Researcher: Let's start with the material. The target is a YpoC-like domain-containing protein from Anoxybacillus, and the sequence may be just one domain of it. The binder is a nanobody, numbered straight along its chain.
Target sequence: MIVPKTFQHPLFFSADFIDTHTFQPFPMMMKHVPFYYDITQKEEPWQQKECALPAIFQLWEEEKRELAPLFAARQANKAKEGIVRGISYFLCALHWLNERAVSNVYEWEKEVQSLPLRPLNVVDRLSFIFVRPTLHHSFVQLDELFTELMKLFYKQMAQQKRD
Starting binder sequence: DVQLQESGGGLVQAGGSLRLSCAASGSISSFFQAGWWRQAPGKEREFVARIWKSGSTYLADSVKGRFTISIDSAENTLALQMNRLKPEDTAVYYCFAQSSRAYWGQGTQVTVSS
How does the starting design sit?

Modeller: First, a caution: structures and binding effects here are all computed, and none has been measured. In the model, the nanobody covers a patch of target loops (F23, P25, F26, K42, E43, E44, Q48) and neighboring helix residues (P27, M28, Q47, C51, A55). From CDR1, binder F32 packs against target F26 and A55, while the Q33 side chain hydrogen-bonds to the backbone of target F26. From CDR2, R50 forms a salt bridge with target E43 and a hydrogen bond to target Q48. W52 lies against target F26, Q48 and C51, and Y58 packs on target E43 and Q48 and hydrogen-bonds to target E44. In CDR3, F96 and A102 rest on target P25. Framework residues W37 and E44 meet target F23, F47 meets target E43, and W104 meets target P25. Binder D61 sits near target E44, two like charges close together.

Researcher: The first variant is Q98->N, in CDR3. Binder Q98 makes only marginal contact with target P25, F26 and M28. What does a shorter side chain with the same amide do?

Modeller: The substitution is predicted to be beneficial, so N98 enters the template. N98 packs on target P25 and hydrogen-bonds to the backbone of target F26. Binder R50 also gains packing on target E43, while binder E44 loses its contact with target F23. Probably the shorter amide simply fits this spot better.

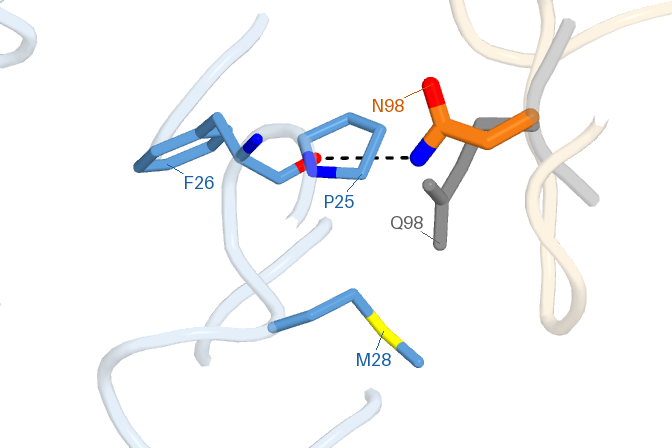
Close-up of Q98->N, with the old side chain gray, the new one orange and target residues P25, F26 and M28 blue. Each close-up shows one of several predicted models, with close polar atoms joined by dashes; the description keeps to bonds found in a majority of the models.

Researcher: Next, F32->S/Y58->L, made together. Binder F32 packs on target F26 and A55. Y58 packs on target E43, E44 and Q48 and hydrogen-bonds to target E44.

Modeller: The pair is computed to be strongly unfavorable, and the template stays as it is. S32 has no steady target contact, and L58 keeps only packing on target E43. Binder R50 and W52 each lose some packing too, although the T57 backbone gains a hydrogen bond to target Q48. Likely reasons are lost hydrophobic surface at 32 and lost polarity at 58, but the pair can't say which matters more.

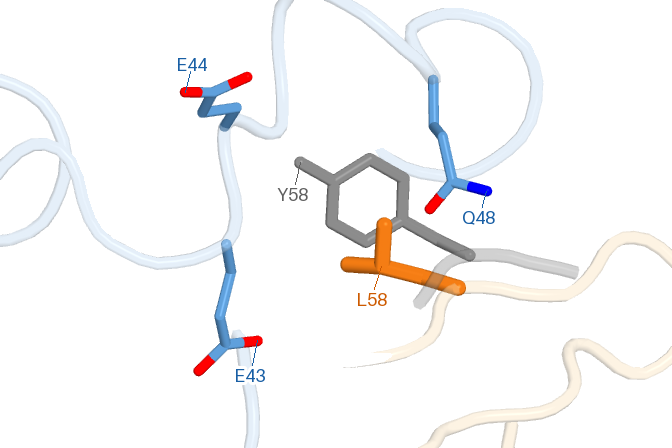
Close-up of Y58->L beside target residues E43, E44 and Q48.

Researcher: Now R50->Y/N98->L. Binder R50 holds target E43 through a salt bridge and also hydrogen-bonds to target Q48. N98 is the residue just adopted, with its packing on target P25 and its hydrogen bond to the F26 backbone.

Modeller: By the score this variant is far inferior, so neither substitution is kept. The nanobody takes up a different pose, in which Y50 packs on target P25 and L98 only grazes target F26. Tyrosine has no positive charge to pair with target E43, and leucine can't replace the amide's hydrogen bond. Either loss could contribute.

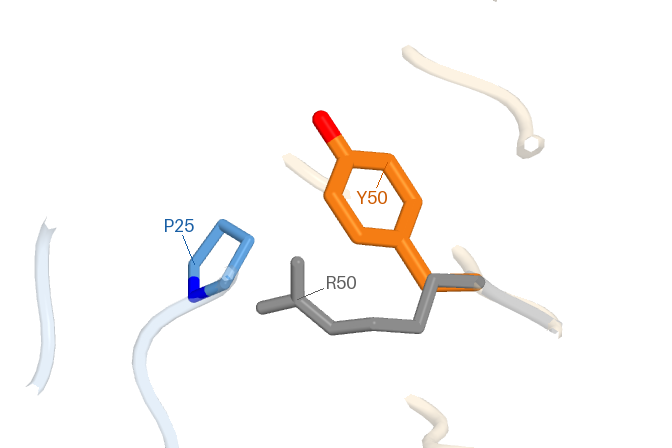
Close-up of R50->Y beside target residue P25, with the old binder laid onto the new pose.

Researcher: Y58->R, on its own this time. Y58 still packs on target E43, E44 and Q48 and hydrogen-bonds to target E44. With two acidic residues there, is a positive charge a good match?

Modeller: The predicted effect is strongly negative, and tyrosine stays in the template. The model no longer settles on a reliable placement for the nanobody, so there are no new contacts to interpret. Opposite charges alone evidently don't secure this position in the predictions, and the contacts don't show why.

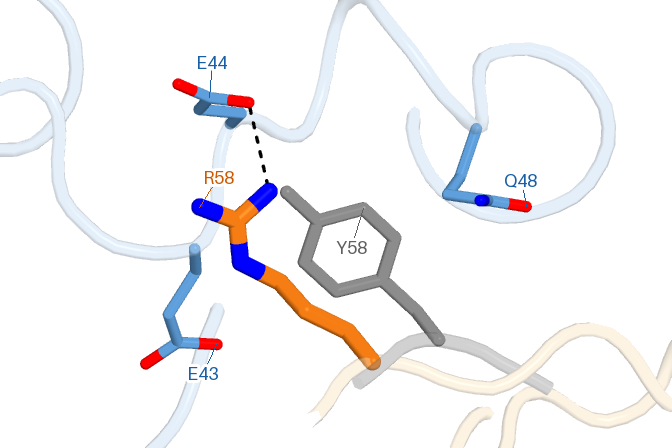
Close-up of Y58->R beside target residues E43, E44 and Q48.

Researcher: Back to CDR1 with F32->L. The phenylalanine packs on target F26 and A55, and leucine is hydrophobic but not aromatic.

Modeller: This one is predicted to be helpful, and L32 joins N98 in the template. L32 keeps the packing on target A55 but gives up target F26. A plausible reading is that a smaller greasy side chain is enough against the small alanine. The contact list, which gets shorter, doesn't itself explain the gain.

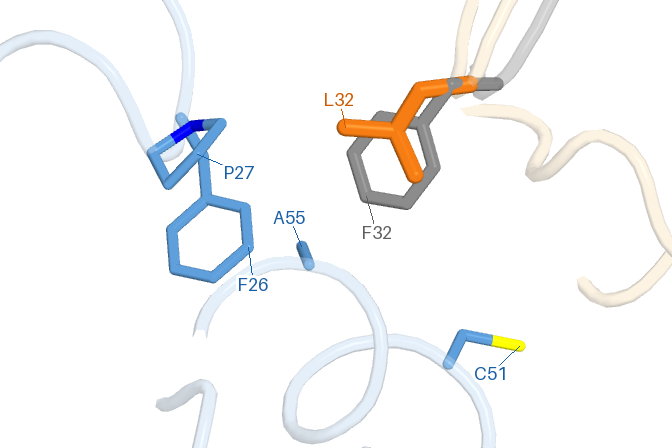
Close-up of F32->L beside target residues F26, P27, C51 and A55.

Researcher: Y58->H next. In the current template, Y58 packs on target E43 and Q48 and hydrogen-bonds to target E44. Histidine is also a ring that can hydrogen-bond.

Modeller: It is predicted to be highly deleterious, so Y58 remains. Yet the contacts look rich: H58 packs on target E43 and Q48 and hydrogen-bonds to Q48 and to the backbone of E43. Binder E44 even gains a salt bridge with target K42. The contacts don't explain the result. It is a reminder that a fuller contact list need not mean stronger predicted binding.

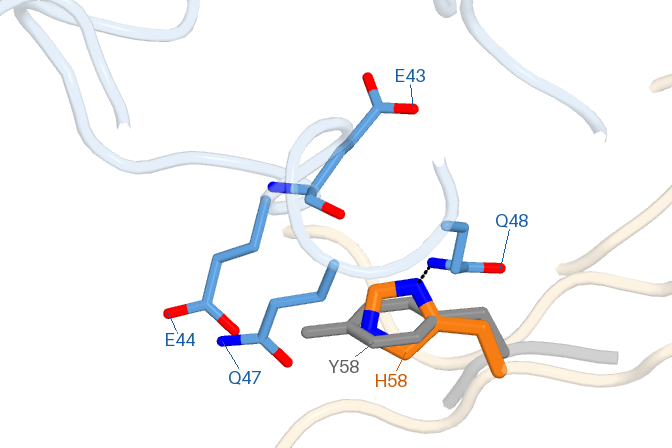
Close-up of Y58->H beside target residues E43, E44, Q47 and Q48.

Researcher: Two CDR3 substitutions together: S100->D/A102->I. Binder S100 sits at the edge of target M28, K31 and E62, and A102 packs on target P25 and M28.

Modeller: The combination is computed to be very unfavorable and is dropped. D100 has no steady contact. I102 adds target Q24 to its packing on P25 and M28, but binder L32 loses target A55, W52 loses its packing on Q48, and N98 loses its packing on P25. The bulkier side chain at 102 may disturb its neighbors, though D100 could share the blame.

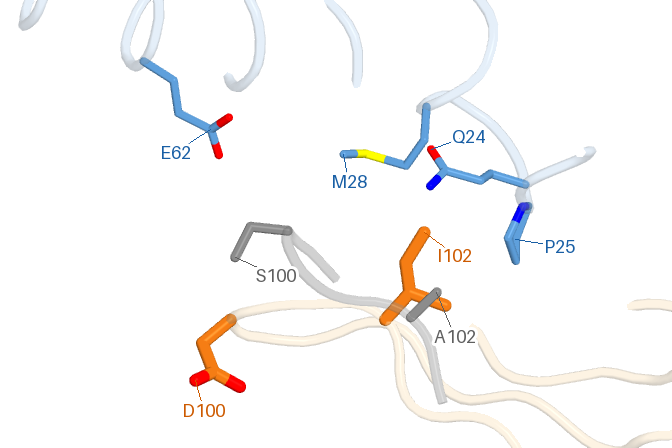
Close-up of S100->D/A102->I beside target residues Q24, P25, M28 and E62.

Researcher: R50->I/F96->I puts isoleucine at two contact positions. R50 has its salt bridge with target E43 and hydrogen bond to target Q48, and F96 packs on target P25.

Modeller: The predicted effect is negative, and by a wide margin, so the template keeps R50 and F96. No dependable pose emerges. Isoleucine can't form the salt bridge to target E43, which is a likely part of the problem. What F96->I contributes can't be separated here.

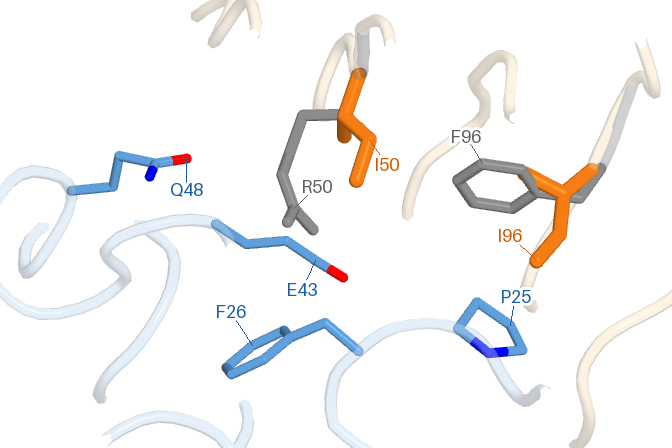
Close-up of R50->I/F96->I beside target residues P25, F26, E43 and Q48, with the variant laid onto the earlier design's pose.

Researcher: S100->N tests position 100 alone. The serine only skims target M28, K31 and E62. Could a larger polar side chain reach more?

Modeller: It is inferior by the score, though not drastically, and S100 stays. N100 touches only target M28, and lightly. The extra size brings no firm contact, which may be why it doesn't pay.

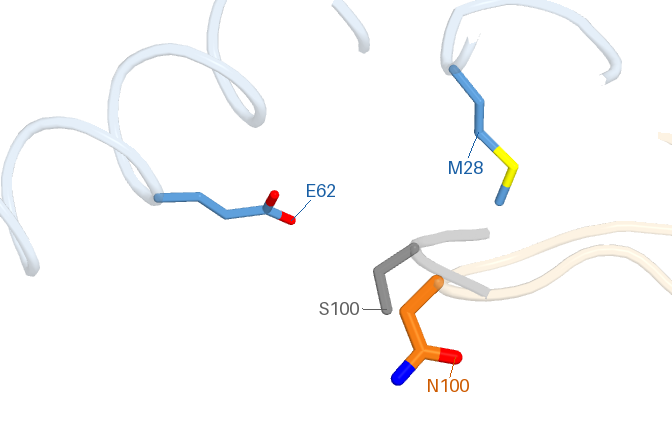
Close-up of S100->N beside target residues M28 and E62.

Researcher: S56->L/A102->F adds hydrophobic bulk in CDR2 and CDR3. Binder S56 just reaches target C51, while A102 packs on target P25 and M28.

Modeller: Together they are predicted to be seriously harmful, and the template is unchanged. L56 does pack on target Q48, and F102 still covers target P25 and M28. However, binder L32 loses target A55, and N98 loses both its packing on P25 and its hydrogen bond to the F26 backbone. Crowding by the large ring at 102 is a reasonable suspicion, but the pair doesn't isolate it.

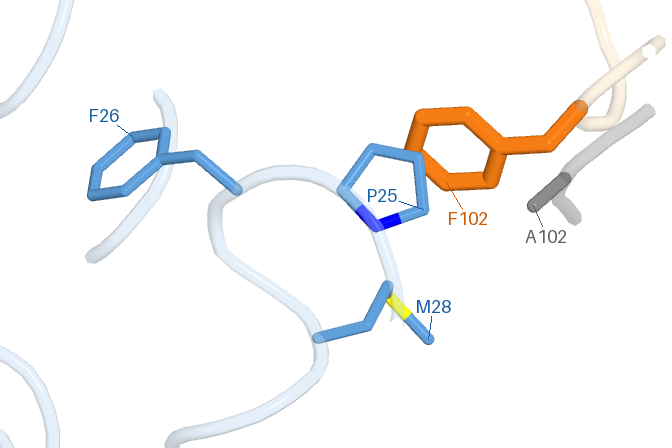
Close-up of A102->F beside target residues P25, F26 and M28.

Researcher: Y58->P/R101->W. Y58 packs on target E43 and Q48 with a hydrogen bond to target E44. Binder R101 lies close to target M28 without much contact.

Modeller: This variant is far inferior by the score, so both original residues stay. The model finds no trustworthy pose. Proline has no side-chain group to replace tyrosine's hydrogen bond, which may matter, but the effect of W101 is tangled up with it.

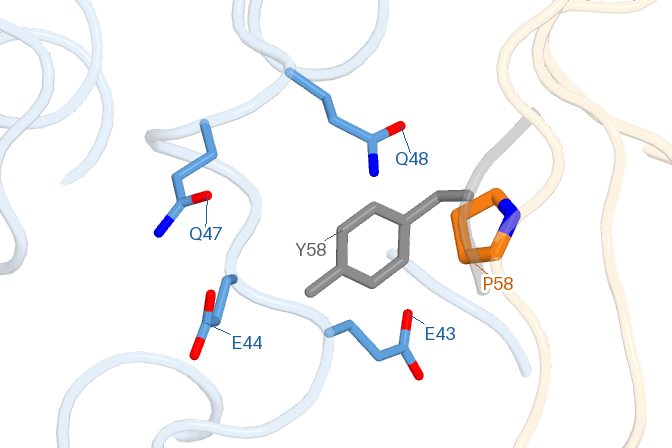
Close-up of Y58->P beside target residues E43, E44, Q47 and Q48.

Researcher: Y58->K, then. The tyrosine's contacts with target E43, E44 and Q48 are as before, and lysine offers a slimmer positive side chain than arginine.

Modeller: The substitution is computed to be markedly unfavorable, and Y58 holds its place. As with arginine, the predicted placement becomes unreliable. A positive charge next to target E43 and E44 sounds attractive, but neither version of it works in the model.

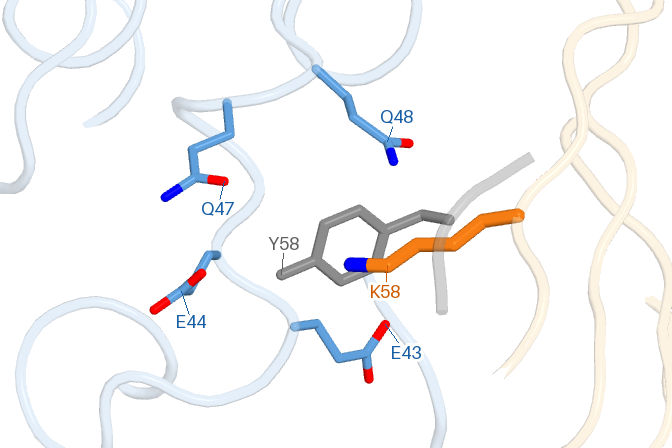
Close-up of Y58->K beside target residues E43, E44, Q47 and Q48.

Researcher: A102->L separates position 102 from any partner. The alanine packs on target P25 and M28.

Modeller: It is predicted to be strongly deleterious, and alanine is retained. No confident placement survives, so there are no contacts to compare. Since this is a single substitution, the result belongs to position 102 itself. The likeliest reason is size: the spot seems to have little room beyond alanine.

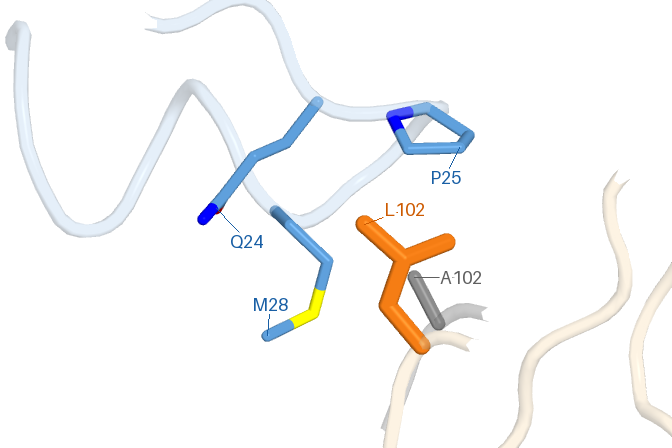
Close-up of A102->L beside target residues Q24, P25 and M28.

Researcher: S54->R, in CDR2. Binder S54 makes slight contact with target C51, and arginine could reach much further.

Modeller: The prediction is neutral, about level with the template, so S54 is kept. R54 does reach further: it packs on target E50 and C51 and forms a salt bridge with E50. It also comes near target K161, another positive charge. That repulsion may offset the attraction.

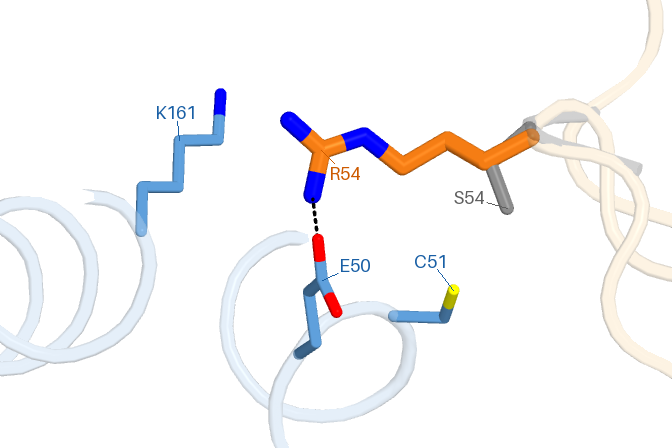
Close-up of S54->R beside target residues E50, C51 and K161.

Researcher: Y58->N keeps polarity but drops the ring. The tyrosine packs on target E43 and Q48 and hydrogen-bonds to target E44.

Modeller: The predicted effect is negative and large, so the template stands. N58 only brushes target Q48. Binder F47 also loses target E43, and R50 loses its hydrogen bond to Q48. Asparagine is probably too small to replace tyrosine's contacts, although D61 is no longer crowding target E44.

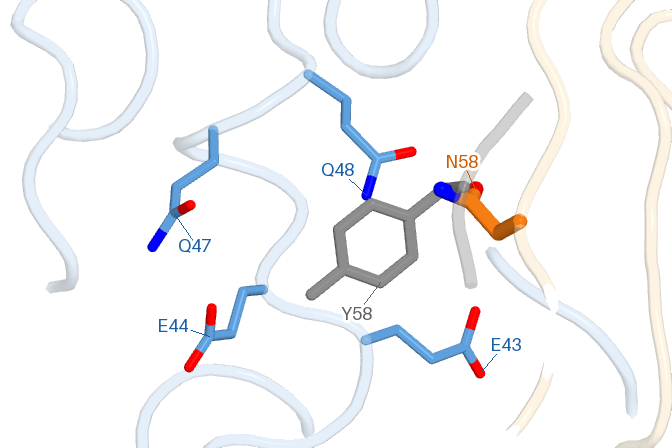
Close-up of Y58->N beside target residues E43, E44, Q47 and Q48.

Researcher: And Y58->T, another small polar residue in place of the same tyrosine contacts?

Modeller: This one is predicted to be harmless, roughly equal to the template, which is left as it was. T58 hydrogen-bonds to target Q48, and so does the backbone of binder T57. R50 loses its own hydrogen bond to Q48, and the like-charge contact between D61 and target E44 disappears. The new hydrogen bonds may compensate for the lost tyrosine contacts. So an aromatic ring isn't strictly required here, and small size alone doesn't doom a substitution.

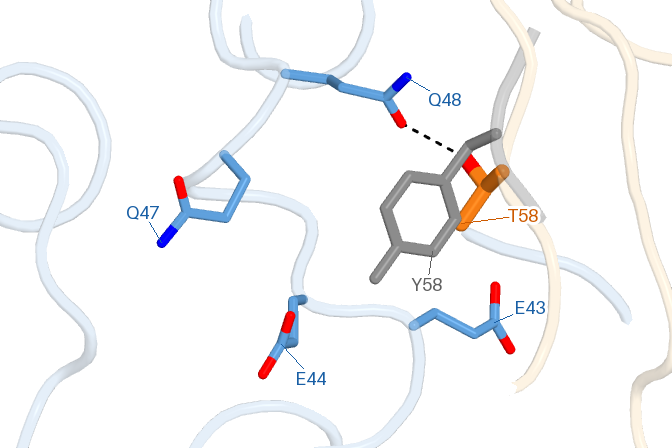
Close-up of Y58->T beside target residues E43, E44, Q47 and Q48.

Researcher: S54->N/F96->L comes next. S54 barely meets target C51, and F96 packs on target P25.

Modeller: The pair is superior by the score, and both substitutions enter the template. N54 still only grazes target C51, and L96 still packs on target P25. Elsewhere, binder E44 gains a salt bridge with target K42, and Y58 gains a hydrogen bond to target Q47 but loses its packing on E43. Binder W104 lets go of P25. Leucine evidently preserves the hydrophobic contact at 96, but the gain can't be assigned to either substitution.

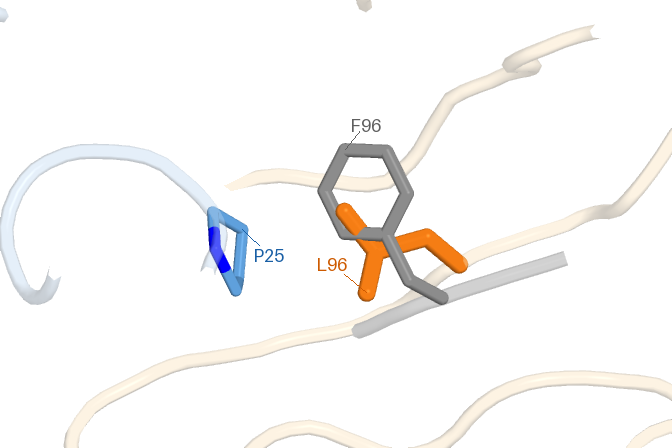
Close-up of F96->L beside target residue P25.

Researcher: With N54 and L96 in place, consider W52->Y/Y58->R. Binder W52 packs on target F26, Q48 and C51 and hydrogen-bonds to Q48. Y58 now packs on target E44 and Q48 and hydrogen-bonds to E44 and Q47.

Modeller: The pair is predicted to be very harmful, and the template keeps W52 and Y58. Again the model gives no reliable pose. Y58->R alone had the same outcome in an earlier template, so it could account for this failure. W52->Y remains unjudged.

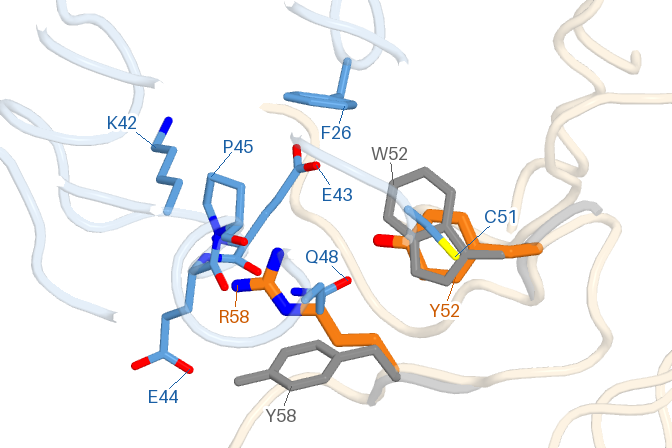
Close-up of W52->Y/Y58->R beside target residues F26, K42, E43, E44, P45, Q48 and C51, with the variant laid onto the earlier design's pose.

Researcher: So which design comes out on top overall?

Modeller: The best is the template as it now stands, with F32->L/S54->N/F96->L/Q98->N relative to the start. It is predicted to be far better than the starting design, with a confident modelled interface.
Final binder sequence: DVQLQESGGGLVQAGGSLRLSCAASGSISSFLQAGWWRQAPGKEREFVARIWKNGSTYLADSVKGRFTISIDSAENTLALQMNRLKPEDTAVYYCLANSSRAYWGQGTQVTVSS

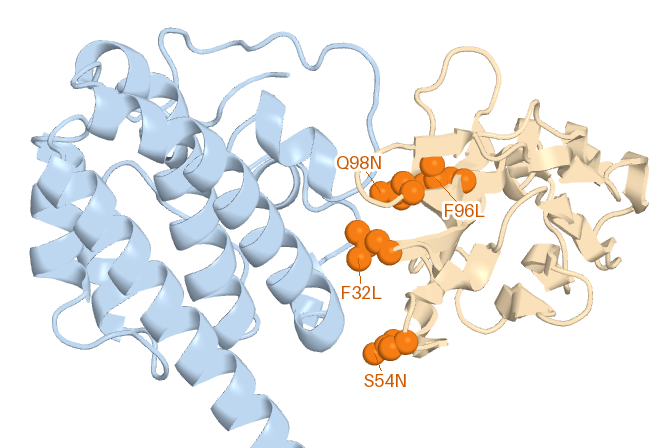
The whole final complex, with the target pale blue, the binder pale orange and the side chains that differ from the start as orange spheres.

Researcher: What does this target want from a binder, then?

Modeller: The predictions favor a hydrophobic, modestly sized side chain at binder position 32, against target A55. Leucine beats phenylalanine there, while serine fails, though only alongside Y58->L. At 96, leucine keeps the packing on target P25 and appears in a winning pair, so its own share is uncertain. At 98, asparagine is favored for its contacts with target P25 and the F26 backbone.

Position 102 is best left as alanine. Leucine alone fails badly, and isoleucine and phenylalanine fail in pairs, so bulk there is the thing to avoid. At 50, arginine suits the acidic target E43; both uncharged replacements fail, though each came with a second substitution. W52 makes broad contacts with target F26, Q48 and C51, but its importance is never tested alone.

Position 58 is the most sensitive and the hardest to reduce to a rule. Tyrosine is the safe choice and threonine is tolerated, while arginine, lysine, histidine and asparagine alone are all predicted to be much worse. Avoid assuming that a positive charge belongs there just because target E43 and E44 are acidic. At the edge, S100 is better left alone than changed to asparagine, and a new salt bridge from position 54 brings no predicted gain. Overall, the predictions favor compact hydrophobic contacts around target P25 and A55, a positive charge facing E43, and restraint about adding bulk or charge elsewhere.